Researcher: What surface of the target does this antibody cover?

Modeller: The target is a response regulator from an unclassified Streptomyces, possibly just one domain of it. The antibody Fv covers a largely helical patch where exposed leucines lie among acidic and basic side chains.

Researcher: Here is the target sequence: MNTSPADSCSILIVDDMEENLIAFEAVLGPLHQHLVHARSGEQALKAMLRQEFAVVLLDVRMPGMDGFETAANIKRLDQTKDVPVILVTGTEPGADYTYRGYAIGAADFITKPIDPWVLRTKVNVFLDLYRKNRQLATRGQPSDADRLAEITEQLAQIELLLRNKPEAETAHLADRIAEVERAVGTLLPGRTGHYSA

And here is the starting design: VH: EVQLVESGGGLVKPGGSLKLSCAASGFTFTEYWMSWVRQTPEKRLEWVAMINYDGSNKYYPDSVKGRFTISRDNAKNTLYLQMSSLRSEDTAMYYCARVEVLKSFDYWGQGTLVTVSA VL: DIQMTQSPASQSASLGESVTITCLASQTIDMDLAWYQQKPGKSPQLLIYAADFLADGVPSRFSGSGSGTKFSFKISSLQAEDFVSYYCQQNDDYPLTFGGGTKLEIK

Co-folded model of the target and the binder:
């Protein structure tokens, strides 16, 4: 159950209001990860250039550069575009917000008021994926077939855990994991890098 | 390829007005902030104006505030700078520049020369 | 306003040498600094953003460093095309401001 220091991840929380940042810390504190705050989209982008994050929680309503613009900018930079973004909205996502968020490349949404269990569940999926990616990048020399088989097994276990939860929002994340499983089927050793296309 | 082509420069008397245009191509214009930057005869670079992607926010240094207006027409992929109450110190090469997400200028046009003299 | 003091104003060097150009900010600008190259008769071109990230297509002989108030720009193994002008620019706070420039001349 315990996380080792080598398994600790960083989570970026972006919100212009201090009380919202404090609320996120209270909800996410039990995950025992490094929580980093940014008070603006610009501060968020600067932080992401300087350290890796497993996931970004990004408030949509912010002055100046709002959350949609910030998410779009994250996806434009080669250094940050692969970091998953969860958009935090003050209204239930409608078809227009969903289309806009996914067209920009957001990984998910959460609406205020924040359900702590929903938020922790969504964040945990991305923490587990981040840890699996780091584990694969630092492992020695298992054969390509062994690495692919191990990745596929781990993704299948995460998908099962998500589908067995009673929360409707975790079904969306399980579908995302299934997409990653299919993508992994096309990965061969030596194709693990990030690149712009 | 990204292209920015300025036009509308020329000779104008002090107190006069001039409108610069910048035609943009090779990128999705509505995804970027845009800026005007000028270079004086002494080769100093001076930021002049900046506008966000939909024109809702505009930024100016005090030296031009109230005299210059930046605008954009996203249907025409065109950036504008309306200059009024021109002074001799406004004489410069005016560049259109694309603003990357961290407020540096990653693409510049060729410039259009504005000369303000009696 | 944040004043950027760029030095030297001009620098002579030989092919294959290394040079360093410095910008000092009048207050902390964290890492919000860019470096530009300007060839005679041309517009500036971005070389470095966020103090030390190379822009696309920029050769690795160019590098940037620093944070806070003191920033350095280095060219290793000078090539003939490098003997042109260079400018720093802070983008931490409005108004955005540039250094006075450095002209690099072949000796």

How should I read the results?

Modeller: All structures and outcomes here are model predictions, untested by experiment. Numbering is sequential along each chain, not by an antibody scheme. H: marks the heavy chain, L: the light chain, and unprefixed residues belong to the target. Each trial builds on the best design so far and is compared with it.

Researcher: What about a trial of H:leucine 102 to alanine with L:phenylalanine 53 to valine?

Modeller: Predicted affinity decreases sharply. H:Leu102 in CDR-H3 and L:Phe53 in CDR-L2 both rest against Leu49, and with the smaller side chains the antibody cannot be placed reliably. Shrinking both probably uncovers that leucine, though neither mutation can be blamed individually. The starting design stays.

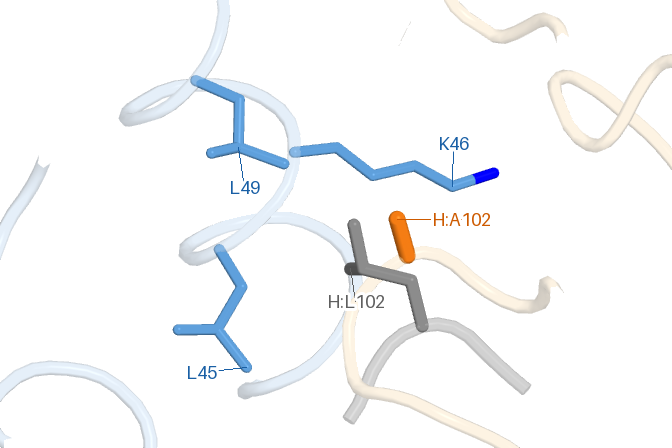
H:Leucine 102 to alanine near Leu45, Lys46 and Leu49, with the old side chain gray, the new one orange and target residues blue. In every panel, a dashed line is a polar contact in that particular model; the text goes by what most predictions agree on, which may be fewer bonds.

Researcher: And H:leucine 102 to tyrosine?

Modeller: Predicted affinity increases. Where the leucine reaches only Leu49, the tyrosine lies against Leu45, Lys46, Leu49 and Leu77. Its broad ring probably covers more of this hydrophobic patch, including the lysine's carbon chain. This becomes the best design so far.

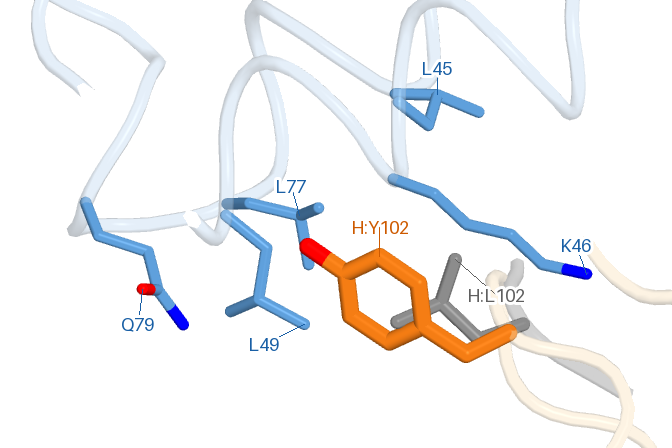
H:Leucine 102 to tyrosine, with Leu45, Lys46, Leu49, Leu77 and Gln79.

Researcher: What does H:phenylalanine 29 to aspartate do?

Modeller: It leaves predicted affinity about the same. Neither side chain at this CDR-H1 position makes a lasting contact with the target, which may explain why such different chemistry matters so little. The mutation is not kept.

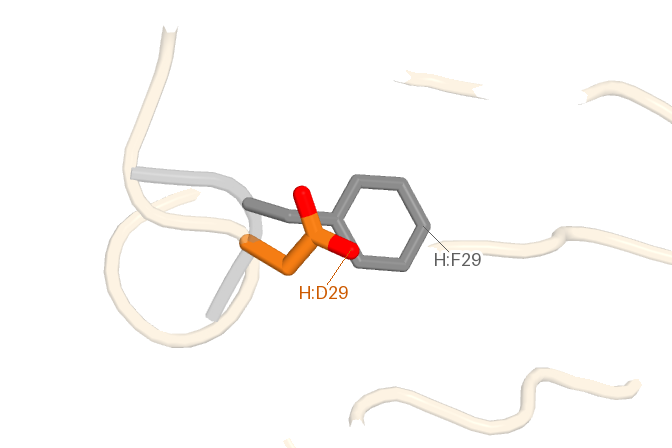
H:Phenylalanine 29 to aspartate, with no target residue close enough to draw.

Researcher: How about L:phenylalanine 53 to methionine?

Modeller: There is no real change in predicted affinity. The ring touches Leu49 and Arg50, while methionine touches only Leu49, and H:Val101 loses a contact with Leu45. A flexible hydrophobic chain seems enough to cover Leu49, but brings no advantage, so phenylalanine stays.

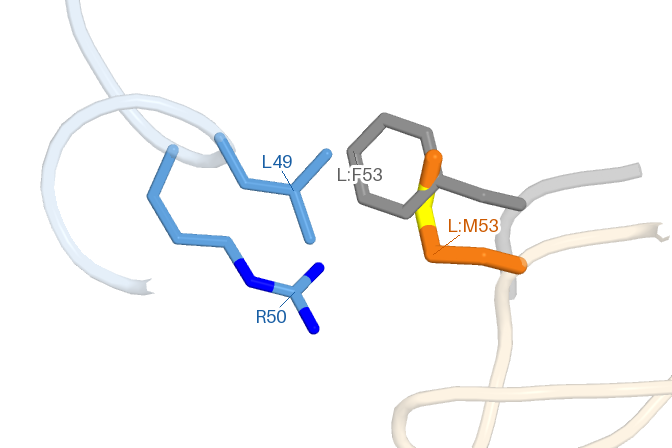
L:Phenylalanine 53 to methionine beside Leu49 and Arg50.

Researcher: Suppose a trial combines L:tyrosine 49 to aspartate with L:phenylalanine 53 to histidine.

Modeller: A large decrease in predicted affinity follows. The framework residue L:Tyr49 sits against Leu49, and L:Phe53 against Leu49 and Arg50. After the mutations, no dependable binding arrangement emerges. A charge and a polar ring probably make poor neighbours for the leucine, although their effects cannot be separated. Both are dropped.

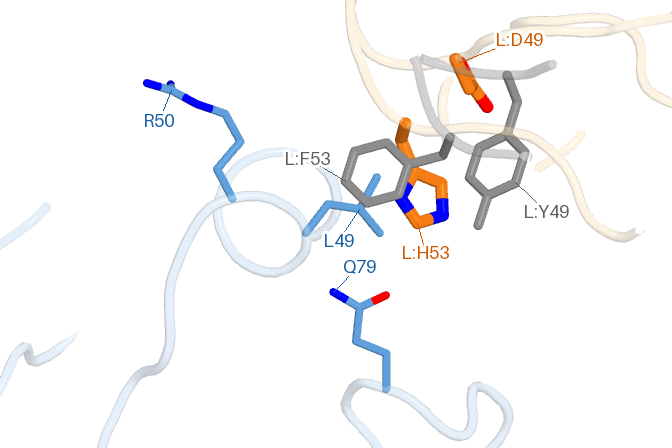
L:Tyrosine 49 to aspartate and L:phenylalanine 53 to histidine, near Leu49, Arg50 and Gln79.

Researcher: What happens with H:lysine 103 to arginine and L:methionine 31 to tyrosine?

Modeller: Together they increase predicted affinity. In CDR-H3, the lysine by now only rests against Glu42, whereas arginine also forms a salt bridge with it. In CDR-L1, tyrosine takes over methionine's contact with Arg50, and aromatic rings often suit arginine's flat charged group. Elsewhere, H:Glu31 stops packing against Arg76. Either mutation could supply the gain, and both enter the best design so far.

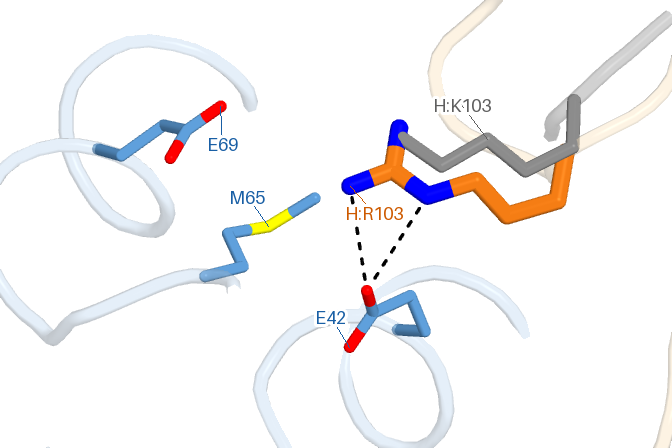
H:Lysine 103 to arginine, with Glu42, Met65 and Glu69.

Researcher: And L:alanine 50 to phenylalanine?

Modeller: Here predicted affinity decreases. This CDR-L2 position keeps its backbone hydrogen bond to Arg50, and the ring adds contacts with Lys46, Leu49 and Arg50. Those contacts do not explain the loss, though the extra bulk might crowd the site. Alanine stays.

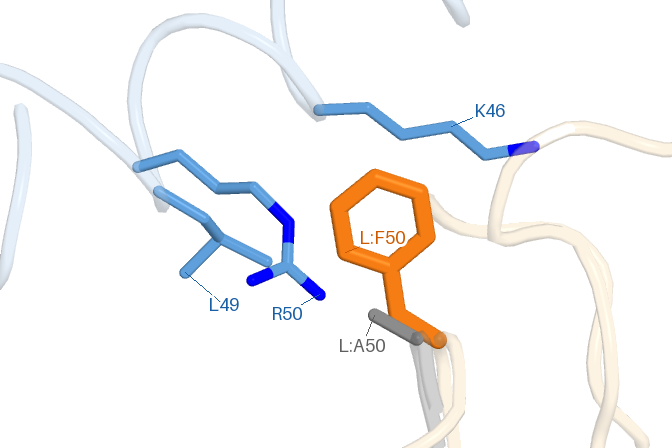
L:Alanine 50 to phenylalanine among Lys46, Leu49 and Arg50.

Researcher: What comes of H:tryptophan 33 to histidine?

Modeller: Predicted affinity decreases steeply. The CDR-H1 tryptophan lies against Gly64 and hydrogen bonds to Glu69, which histidine only grazes. H:Arg103 also loses its salt bridge to Glu42 and sits near the like-charged Lys46. The larger ring therefore seems to support the neighbouring contacts as well as its own, and it is retained.

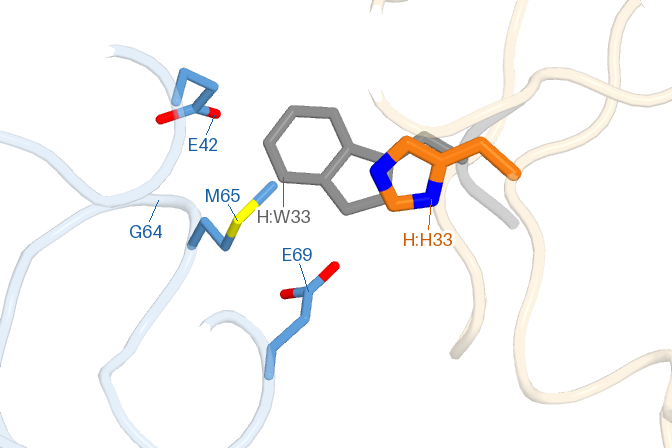
H:Tryptophan 33 to histidine, with Glu42, Gly64, Met65 and Glu69.

Researcher: Take L:aspartate 32 to phenylalanine with L:alanine 50 to glycine.

Modeller: That pair brings a large decrease in predicted affinity. In CDR-L1, phenylalanine still touches Lys46 but cannot make the aspartate's salt bridge. Glycine preserves the backbone hydrogen bond to Arg50, while H:Trp33 loses contact with Gly64. The missing charge pair is a plausible cause, but glycine may also loosen its loop. Neither mutation is kept.

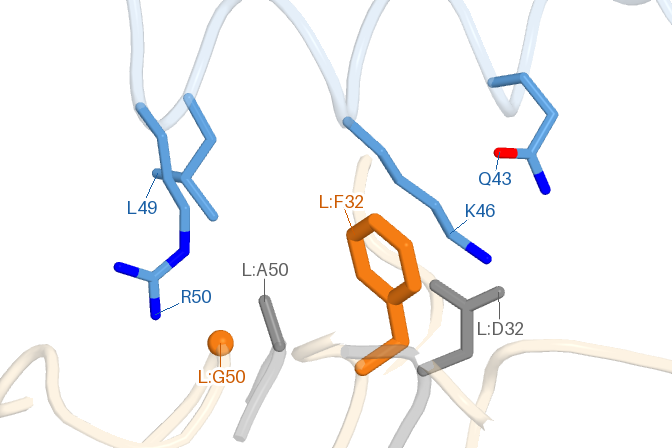
L:Aspartate 32 to phenylalanine and L:alanine 50 to glycine, near Gln43, Lys46, Leu49 and Arg50.

Researcher: How does H:tryptophan 33 to asparagine fare with H:tyrosine 102 to tryptophan?

Modeller: Predicted affinity decreases greatly. Asparagine loses Gly64 and scarcely reaches Glu69, and the salt bridge from H:Arg103 to Glu42 breaks. H:Trp102 keeps Lys46 and Leu49 but trades Leu45 for Leu77. New contacts from H:Tyr32 to Arg76 and H:Tyr53 to Arg100 do not compensate. The resemblance to the histidine trial points toward H:33, but leaves the effect of H:Trp102 unresolved. Both are discarded.

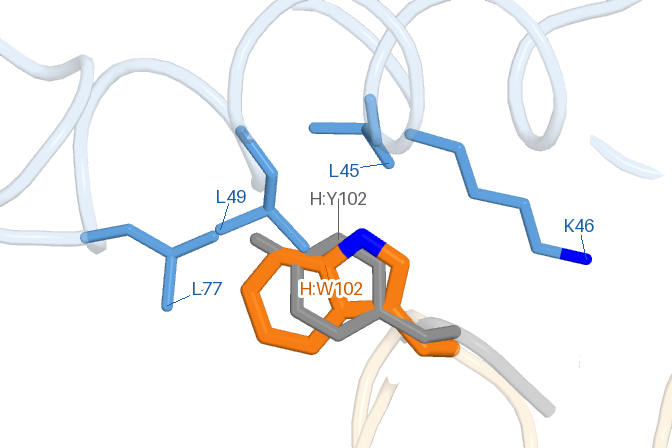
H:Tyrosine 102 to tryptophan, with Leu45, Lys46, Leu49 and Leu77.

Researcher: What about H:tyrosine 53 to arginine?

Modeller: The result is an increase in predicted affinity. The CDR-H2 tyrosine simply rests against Glu69, while arginine keeps that contact and adds a salt bridge. H:Asn57 also settles against Gly64 and hydrogen bonds to its backbone. Matching the glutamate's charge probably helps, and this is now the best design so far.

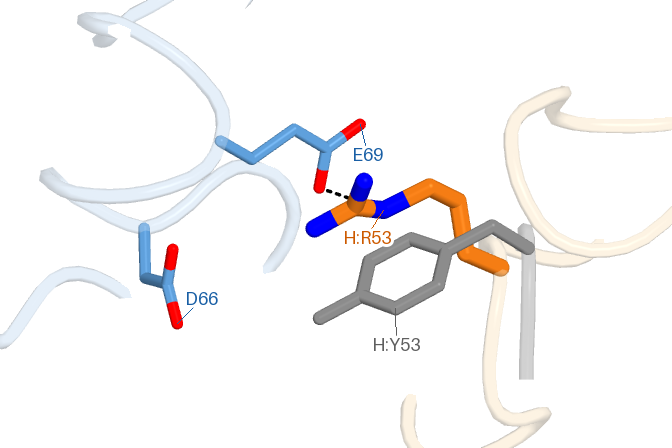
H:Tyrosine 53 to arginine near Asp66 and Glu69.

Researcher: And L:phenylalanine 53 to isoleucine?

Modeller: Predicted affinity holds about steady. Both side chains contact Leu49. As with methionine, a sizeable hydrophobic group appears to serve without being aromatic. Phenylalanine remains.

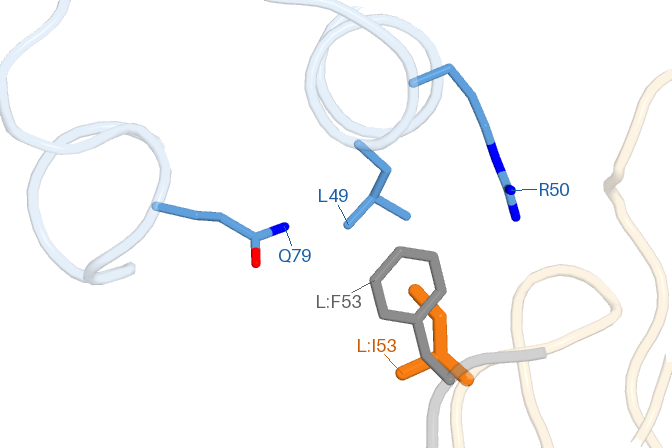
L:Phenylalanine 53 to isoleucine, with Leu49, Arg50 and Gln79.

Researcher: What does L:aspartate 52 to asparagine do?

Modeller: It makes little difference to predicted affinity. At this CDR-L2 position, a salt bridge with Arg50 becomes a hydrogen bond, suggesting that a neutral polar partner is sufficient. The aspartate stays.

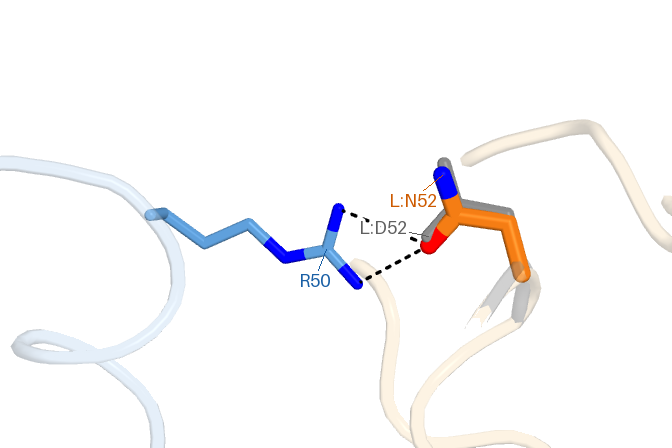
L:Aspartate 52 to asparagine beside Arg50.

Researcher: And a trial of L:aspartate 52 to glutamate with L:asparagine 91 to leucine?

Modeller: With these, predicted affinity decreases. Glutamate preserves the salt bridge to Arg50. In CDR-L3, asparagine hydrogen bonds to Lys46 through both side chain and backbone, whereas leucine makes no stable target contact. H:Asn57 also lets go of Gly64, although H:Trp33 gains packing against Glu69 and H:Val101 against Leu77. Losing the bonds to Lys46 seems the likelier cause, but the mutations are not separated. Neither is kept.

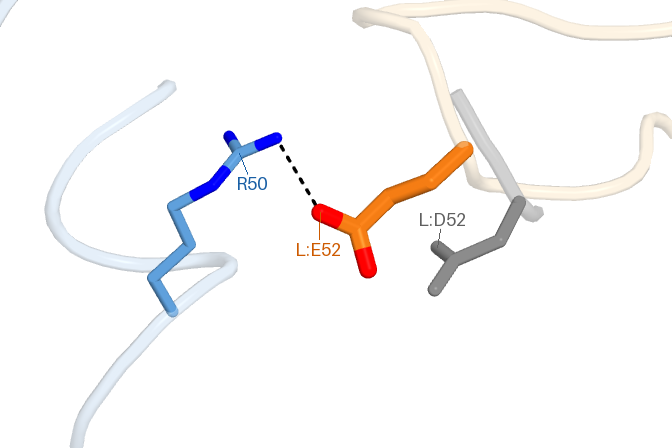
L:Aspartate 52 to glutamate beside Arg50.

Researcher: Which design is best overall?

Modeller: The one carrying H:leucine 102 to tyrosine, H:lysine 103 to arginine, L:methionine 31 to tyrosine and H:tyrosine 53 to arginine. Its predicted affinity is far above that of the starting design, and its interface is modelled with confidence.

Its sequence is: VH: EVQLVESGGGLVKPGGSLKLSCAASGFTFTEYWMSWVRQTPEKRLEWVAMINRDGSNKYYPDSVKGRFTISRDNAKNTLYLQMSSLRSEDTAMYYCARVEVYRSFDYWGQGTLVTVSA VL: DIQMTQSPASQSASLGESVTITCLASQTIDYDLAWYQQKPGKSPQLLIYAADFLADGVPSRFSGSGSGTKFSFKISSLQAEDFVSYYCQQNDDYPLTFGGGTKLEIK

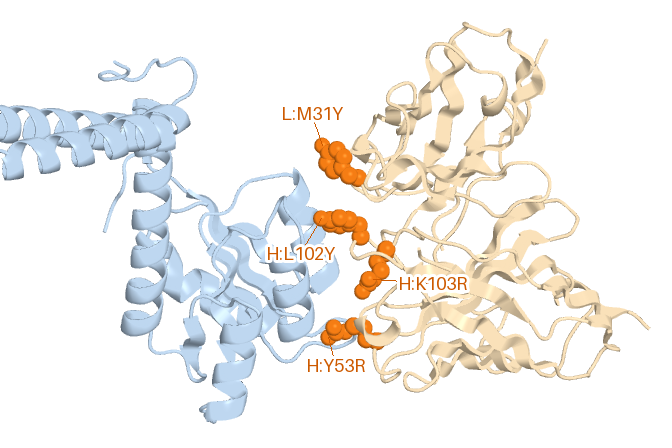
The whole final complex, with the target pale blue, the binder pale orange and side chains that differ from the start as orange spheres.

Researcher: So what does this target want from a binder?

Modeller: The predictions favor hydrophobic cover around Leu49, with tyrosine at H:102 also reaching Leu45 and Lys46, and phenylalanine, methionine or isoleucine at L:53. On the acidic side, they favor tryptophan at H:33 against Gly64, Met65 and Glu69, and arginine at H:53 pairing with Glu69. Arginine at H:103 facing Glu42 and tyrosine at L:31 against Arg50 are supported only as a pair. Lys46 appears to prefer the polar partners L:Asp32 and L:Asn91, though that evidence comes from double mutations, while Arg50 accepts aspartate or asparagine at L:52.

The predictions argue against a smaller polar residue at H:33, a bulky ring at L:50, hydrophobic replacements for the polar partners of Lys46, and shrinking two residues around Leu49 or making them polar together.